# Designing a nanobody against a DUF4326 protein

The target is a DUF4326 domain-containing protein from Actinomycetes.

Target sequence: MTLIRPRRITRQRTRGWRKPAAAVIVDRTSRWGNPFTVAAALAASEDQARALCREQYRRWITEAVPGQPDVLGSGRRTFDRRWVRAHLHELRGRVLCCPCPAGSPCHADVLGELADLCA

Starting nanobody, numbered sequentially along the chain: QVQLAESGGGLVQAGGSLRLSCAASGRTENLIQIGWFRQAPGKERDFVAGILVYSGLQYYADSVKGRFTITRDNYKNTLYLQMDSLKPEDTAVYYCKGLAYGAETLGLYDVWGQGTLVTVSS

Here is the predicted structure of the unmutated complex.
Amino acid sequence: MTLIRPRRITRQRTRGWRKPAAAVIVDRTSRWGNPFTVAAALAASEDQARALCREQYRRWITEAVPGQPDVLGSGRRTFDRRWVRAHLHELRGRVLCCPCPAGSPCHADVLGELADLCA
Amino acid sequence: QVQLAESGGGLVQAGGSLRLSCAASGRTENLIQIGWFRQAPGKERDFVAGILVYSGLQYYADSVKGRFTITRDNYKNTLYLQMDSLKPEDTAVYYCKGLAYGAETLGLYDVWGQGTLVTVSS
């Protein structure tokens, strides 16, 4: 029997919903969060904002843009790309949980891709 | 920090053209996105057009696509909005907005210009 395991699931706000025990929270309540927010994005739609935030996260975490800080503050938290890169191996094969709708762009896609490249 | 100042607003007849400018100053190397929003009387601010600074990718709201062109002169640190085929419904205060990261303390922040009024008469 082959189990189909999604790489990513949507965190629900409904009463009674619980995260699967094996999933990792990667929204902005955790160190895995994306400092680039949908609310701050310059976008025409929410999905465009999500795509922009994913792209900004990818460039930041991979150090594609020279001179960006290693630590970015956003809201009540700081996010450290060095910590993320050092711990990416912990996400290999794990289901990633975020509030983004299924099929919408999310930085969890970047985390999953990078984690699966870890040797 | 980054500061933004708009200019170029005014009165123009429907079907006409106008070009807005947004001069960016300060730590402009820290810009991530820059673009235009507008607010018509009694309405919320709406996105008009933007640029991803690193890639130069330009993108538009559906209501202005094909009529408005956003460009950026990196040498002058100036953002432009060329508005053609103007309609009375384009009447609004136009705002420049940037998303940037701070040099020392604050992380990500957005910054707004003061706005420039565009009135399109019928």
């Amino acid at each position: 029997m082959t189990l189909i395991r999604p790489r990513r699931i949507t965190r629900q706000r409904t009463r009674g919903w619980r995260k699967p025990a094996a999933a990792v929270i990667v929204d902005r309540t955790s160190r895995w969060g994306n400092p680039f927010t949908v609310a701050a994005a310059l976008a025409a739609s929410e999905d465009q904002a999500r795509a922009l935030c994913r792209e900004q996260y990818r460039r930041w975490i991979t150090e594609a843009v020279p001179g960006q800080p290693d630590v970015l503050g956003s809201g009540r938290r700081t996010f450290d790309r060095r910590w993320v890169r050092a711990h990416l191996h912990e996400l290999r094969g794990r289901v990633l949980c975020c509030p983004c709708p299924a099929g919408s762009p999310c930085h969890a896609d970047v985390l999953g891709e990078l984690a699966d490249l870890c040797a | 920090q980054v500061q933004l100042a708009e200019s170029g607003g005014g009165l123009v007849q429907a079907g006409g053209s106008l070009r807005l400018s947004c001069a960016a100053s300060g730590r402009t190397e820290n810009l991530i996105q820059i673009g235009w929003f507008r607010q018509a009387p009694g309405k919320e601010r709406d996105f008009v057009a933007g640029i991803l600074v690193y890639s130069g990718l330009q993108y538009y709201a559906d209501s202005v696509k094909g009529r408005f062109t956003i460009t950026r002169d990196n040498y002058k640190n100036t953002l432009y909005l060329q508005m053609d085929s103007l309609k009375p419904e384009d009447t609004a205060v136009y705002y420049c907005k940037g998303l940037a990261y701070g040099a020392e303390t604050l992380g990500l922040y957005d910054v707004w210009g003061q706005g420039t009024l565009v009135t399109v008469s019928s």

All structures and all changes in binding described here are computed predictions, not measurements.

## Variant 1: Y101K

What happens when Tyr101, in the binder's CDR3 loop, becomes lysine?

Result: The modelled interface deteriorates sharply. Tyr101 rests against target Gln68 and Pro69, whereas the lysine cannot be placed reliably. A flat ring probably suits this target loop better than a flexible, charged chain.

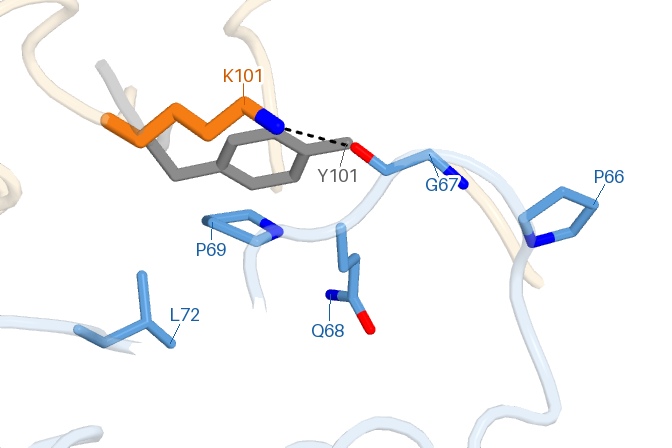
Y101K near target Gln68, Pro69 and Leu72, with the old side chain in gray, the new one in orange and target residues in blue. Each close-up shows one of several predicted models, with close polar atoms joined by dashes; only those that persist from model to model count as bonds in the text.

## Variant 2: I32W

How does the binder fare with tryptophan in place of Ile32, in CDR1?

Result: Predicted binding is reduced. Isoleucine touches target Gln56. Tryptophan keeps that contact, adds a backbone hydrogen bond to it and reaches Phe36, Trp60 and Gln68, but binder Lys97 loses its hydrogen bond to the backbone of target Ala40. Fitting the large ring may cost more than its contacts return.

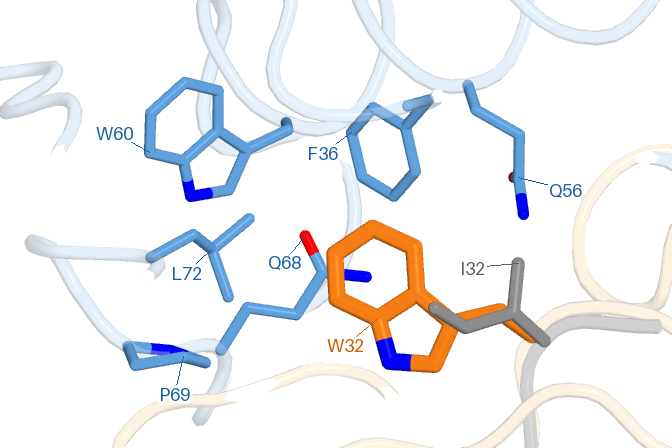
I32W beside target Phe36, Gln56, Trp60 and Gln68.

## Variant 3: D110L

What follows from replacing the binder's Asp110, in CDR3, with leucine?

Result: The modelled interaction gets stronger, and D110L enters the baseline. Aspartate has no lasting contact with the target, while leucine sits against target Ala40. Trading a charge for a nonpolar contact appears to outweigh losses elsewhere: binder Lys97 and Leu108 give up hydrogen bonds to the target backbone at Ala40 and Gly73, respectively, and Leu108 leaves target Pro35.

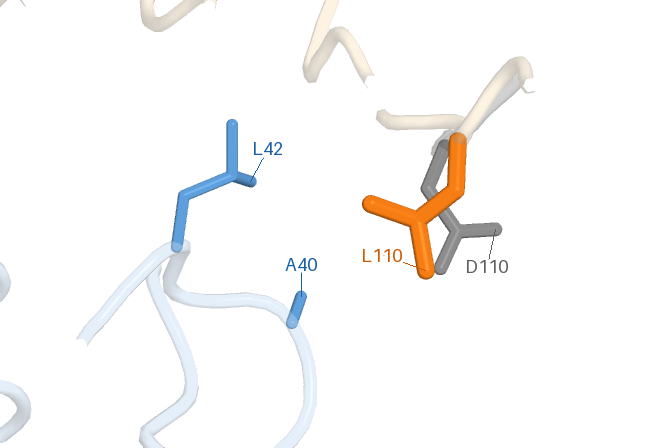
D110L with target Ala40 and Leu42.

## Variant 4: I34W

What does tryptophan do in place of the binder's Ile34, in CDR1?

Result: Predicted binding is essentially unchanged, so Ile34 stays. Both side chains only graze target Leu42, and binder Ile32 loses touch with target Gln56. The extra bulk finds no new surface to cover.

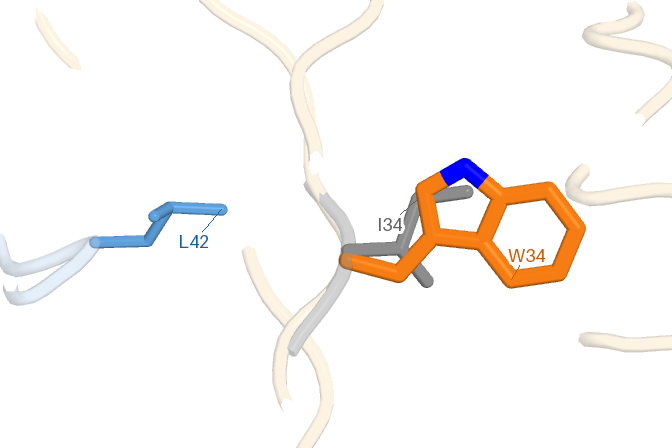
I34W next to target Leu42.

## Variant 5: L110Y

How does the interface respond when the binder's new Leu110 becomes tyrosine?

Result: There is a large predicted loss. The contact with target Ala40 disappears, and tyrosine finds no stable partner in its place. Its long, rigid side chain may not fit where leucine does.

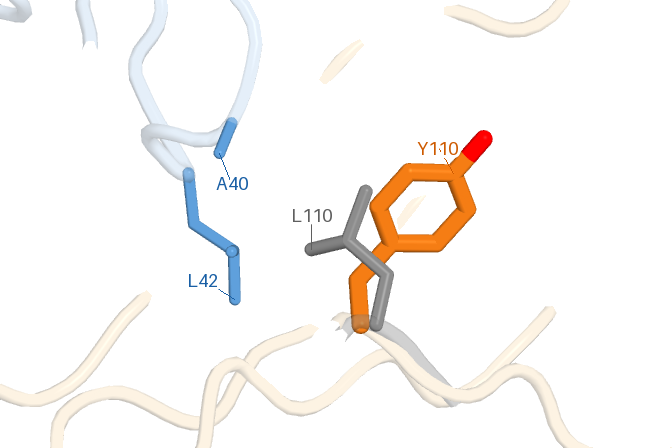
L110Y with target Ala40 and Leu42.

## Variant 6: L110F

What if binder Leu110 becomes phenylalanine, which lacks tyrosine's hydroxyl?

Result: The modelled interaction gets much weaker, and Leu110 stays. Phenylalanine keeps the contact with target Ala40 and adds Leu42. Meanwhile, binder Tyr101 trades its contact with target Leu72 for a hydrogen bond to the backbone of Gly67. These contacts do not explain so large a loss, but the two aromatic variants together suggest that the ring itself is unsuitable.

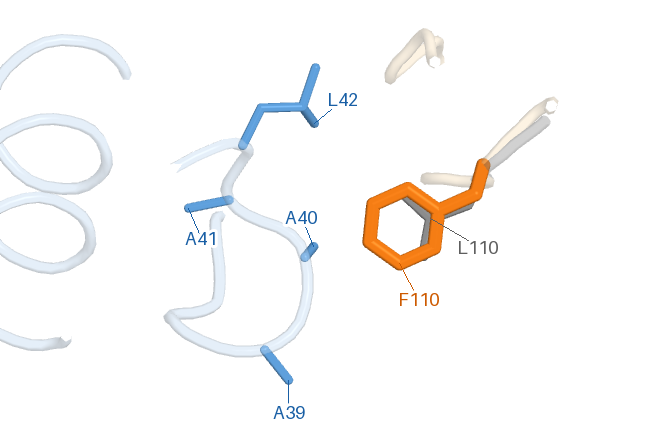
L110F alongside target Ala39, Ala40, Ala41 and Leu42.

## Variant 7: I32Y

What is the effect of tyrosine in place of the binder's Ile32, in CDR1?

Result: The modelled interface improves, and I32Y is carried forward. Where isoleucine meets target Gln56, tyrosine lies against Phe36 and Gln68. Binder Leu52 shifts from the target's own Leu52 to Glu55 and Gln56, and binder Leu108 regains its backbone hydrogen bond with target Gly73. In exchange, binder Tyr54 loses a hydrogen bond to target Ala64, and binder Tyr101 leaves target Gln68.

Tryptophan also reaches target Phe36 and Gln68, so tyrosine's smaller ring may be easier to accommodate, although the two are tested on different baselines.

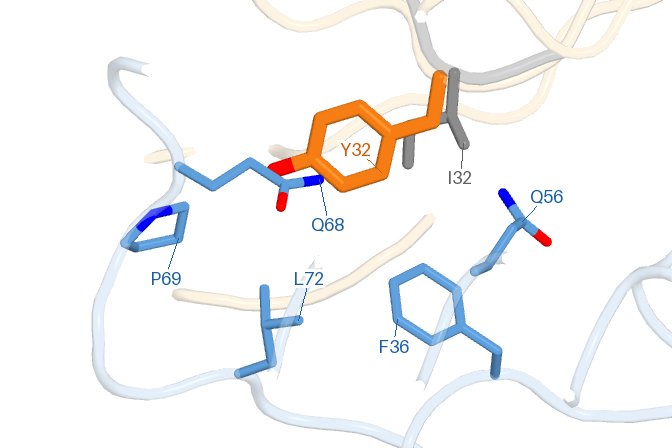
I32Y among target Phe36, Gln56 and Gln68.

## Variant 8: L52H

What happens when the binder's Leu52, in CDR2, becomes histidine?

Result: Predicted binding is greatly reduced. Leucine lies against Glu55 and Gln56 on a target helix, and histidine replaces that packing with a hydrogen bond to Gln56. Binder Tyr32 moves from target Gln68 to Gln56, binder Leu108 loses its bond with target Gly73, and binder Leu99 picks up target Ala40 and Leu42. Even polar residues offer carbon atoms to pack against, and the hydrogen bond seems a poor substitute for that fit.

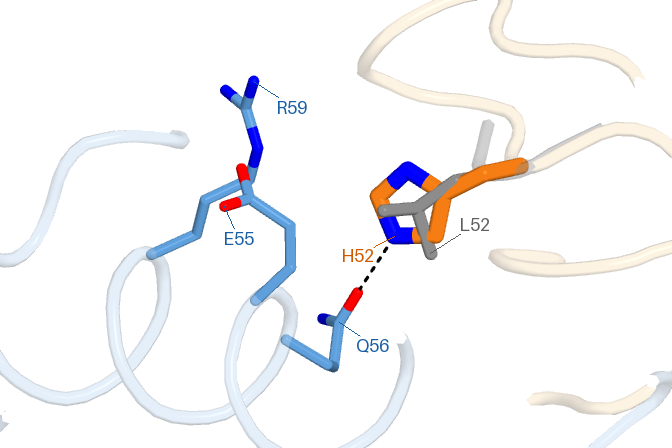
L52H beside target Glu55, Gln56 and Arg59.

## Variant 9: G107F

How does the binder fare with phenylalanine in place of Gly107, in CDR3?

Result: The change brings a predicted gain and joins the baseline. Glycine scarcely reaches target Gly73, whereas phenylalanine covers Gly73, Ser74 and Thr78 on the target's strands. These small residues plausibly leave room for a ring. Other new contacts may contribute: binder Tyr32 hydrogen-bonds to target Gln68, binder Leu52 returns to target Leu52, and binder Leu106 meets target Pro69.

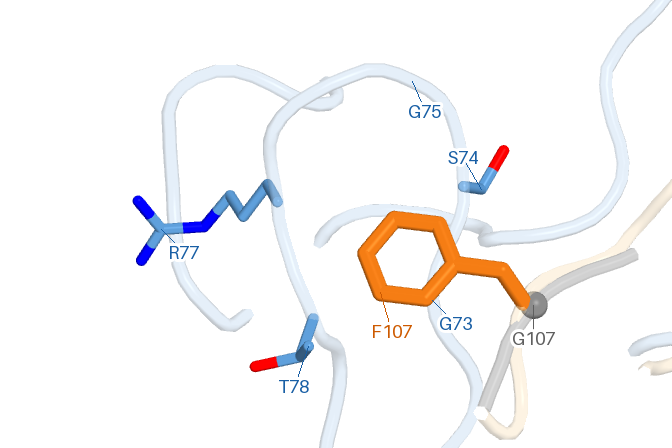
G107F with target Gly73, Ser74 and Thr78.

## Variant 10: Y101W

What does tryptophan do in place of the binder's Tyr101, in CDR3?

Result: The modelled interaction holds about level, and Tyr101 stays. Either ring rests on target Pro69 and Leu72, though with tryptophan binder Leu106 loses its contact with Pro69. Alongside the lysine variant, this suggests that a broad ring surface matters more than which ring supplies it.

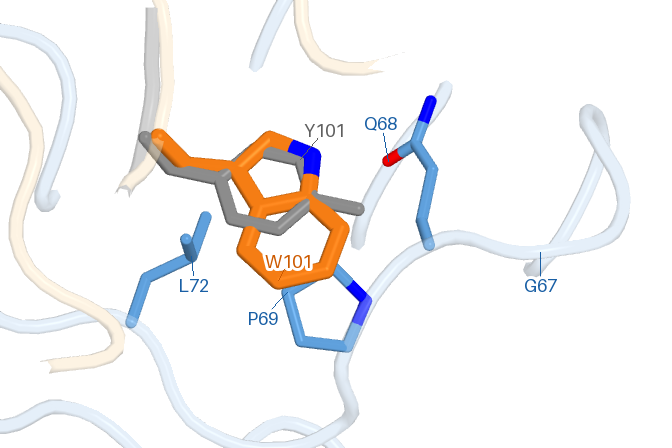
Y101W near target Gln68, Pro69 and Leu72.

## Variant 11: L110H

What follows from replacing the binder's Leu110 with histidine?

Result: The modelled interface deteriorates. Histidine touches target Ala40, as leucine does, and adds a hydrogen bond to its backbone, while binder Tyr32 loses its bond to target Gln68. A polar ring seems to suit this nonpolar spot less well than leucine, even with the extra bond.

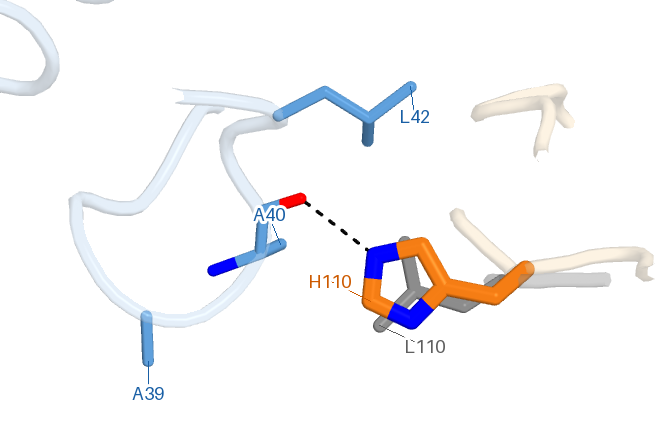
L110H beside target Ala39, Ala40 and Leu42.

## Variant 12: L106Y

How does the interface respond when the binder's Leu106, in CDR3, becomes tyrosine?

Result: There is no clear predicted gain or loss, so the baseline stands. Leucine contacts target Pro69 and Val71 and forms a backbone-to-backbone hydrogen bond with Gly73. Tyrosine keeps all of this except the Val71 contact.

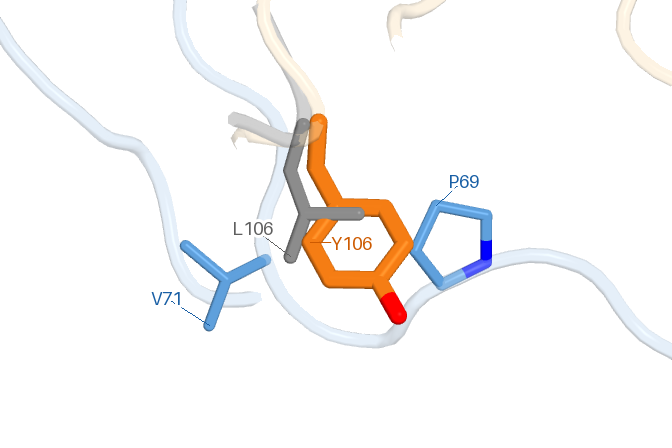
L106Y with target Pro69 and Val71.

## Variant 13: L106W

What if binder Leu106 becomes tryptophan?

Result: Predicted binding is about the same, and Leu106 stays. Tryptophan preserves the contacts with target Pro69 and Val71 and the bond with Gly73. The position may be tolerant because that bond uses the main chain, which all three residues share.

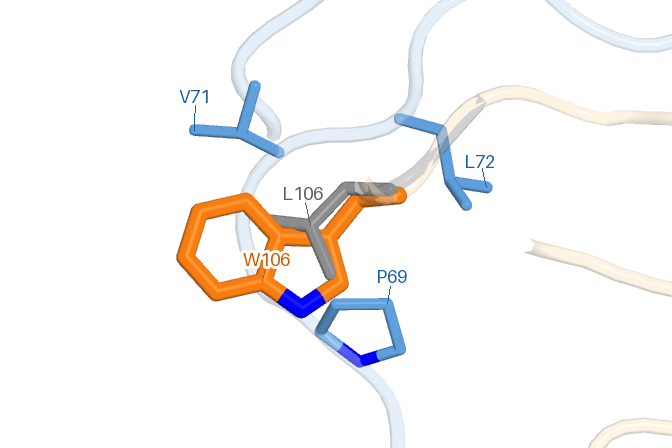
L106W near target Pro69, Val71 and Leu72.

## Variant 14: G35L

What is the effect of leucine in place of the binder's Gly35, in CDR1?

Result: The modelled interaction gets far weaker. Glycine lies just within reach of target Leu42, and leucine merely brushes Ala40, Ala41 and Leu42. Binder Gln33 and Phe47 both lose their packing against Leu42, and Gln33 also loses its hydrogen bond to that residue's backbone. New contacts from binder Ser55, Tyr59 and Leu99 do not compensate. Glycine probably leaves the space that target Leu42 needs to settle among these neighbours.

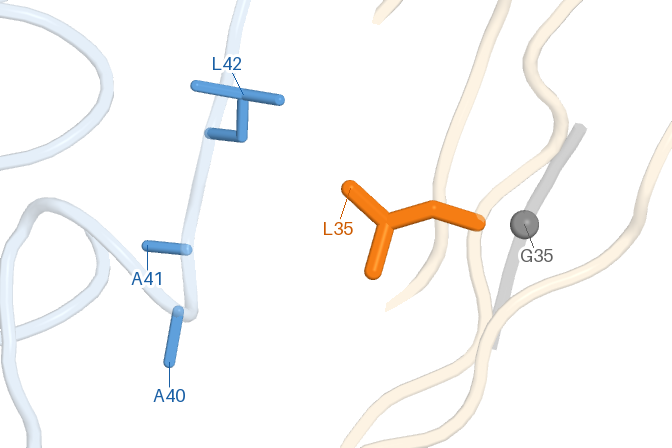
G35L alongside target Ala40, Ala41 and Leu42.

## Variant 15: L110I

What happens when the binder's Leu110 becomes its isomer, isoleucine?

Result: Predicted binding is effectively unchanged, and leucine is retained. Isoleucine keeps the contact with target Ala40, although binder Leu52 loses target Gln56. This supports a preference for a branched, aliphatic side chain here.

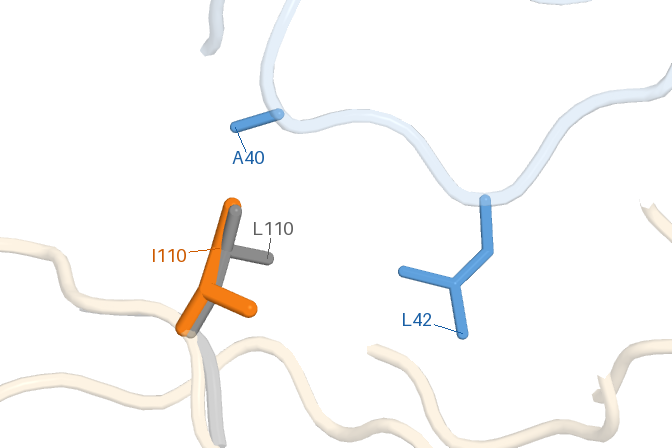
L110I with target Ala40 and Leu42.

## Variant 16: Y54I

How does the binder fare with isoleucine in place of Tyr54, in CDR2?

Result: The modelled interface is about as good as before, so Tyr54 stays. Tyrosine contacts target Val65 and Gln68 and hydrogen-bonds to the latter, while isoleucine contacts Arg59 and Val65. Binder Tyr32 and Leu106 also lose their packing against target Gln68 and Pro69, respectively. The Tyr54 hydrogen bond appears dispensable, perhaps because the new packing offsets it.

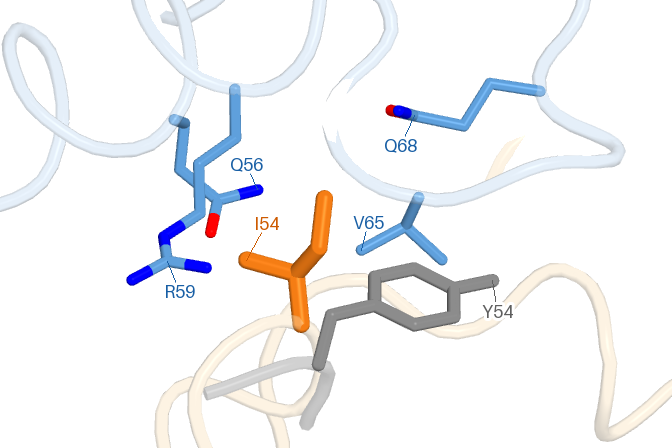
Y54I among target Arg59, Val65 and Gln68.

## The design with I32Y, G107F and D110L

The best design overall is variant 9, which carries I32Y, G107F and D110L. Its predicted binding is greatly improved over the start, and its interface is modelled with confidence.

Final sequence: QVQLAESGGGLVQAGGSLRLSCAASGRTENLYQIGWFRQAPGKERDFVAGILVYSGLQYYADSVKGRFTITRDNYKNTLYLQMDSLKPEDTAVYYCKGLAYGAETLFLYLVWGQGTLVTVSS

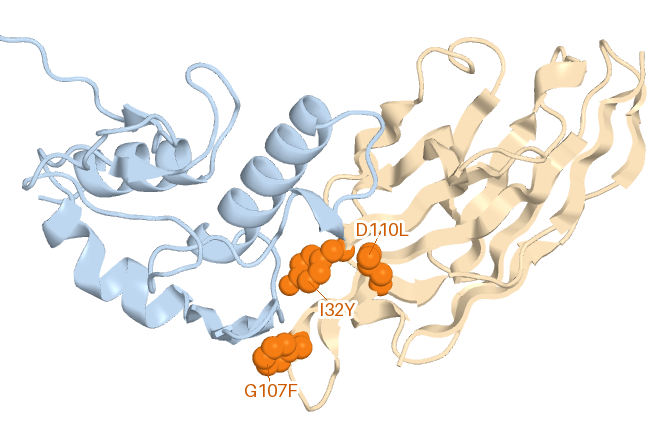
The whole final complex, with the target in pale blue, the binder in pale orange and the side chains changed by I32Y, G107F and D110L as orange spheres.

## What this target wants from a binder

Around target Leu42, the predictions favor keeping binder Gln33, Phe37, Phe47 and Lys97 against that residue, with Gln33 and Tyr59 hydrogen-bonding to its backbone and Gly35 apparently leaving room. Nearby, target Ala40 is best matched by leucine or isoleucine at binder position 110.

Around target Phe36 and the helix bearing Gln56, they favor tyrosine at binder position 32 and leucine at 52. Binder position 54, against target Val65, accepts tyrosine or isoleucine.

Along the target's stretch from Pro69 to Thr78, they favor an aromatic ring at binder position 101 and phenylalanine at 107, with the backbones of 106 and 108 bonding to target Gly73. Position 106 accepts leucine, tyrosine or tryptophan.

In the binder, the predictions argue against lysine at 101, histidine at 52, tryptophan at 32, leucine at 35, and aspartate or a ring at 110. Several of these add contacts or hydrogen bonds yet reduce predicted binding, so judge each side chain by its fit and by what its neighbours lose.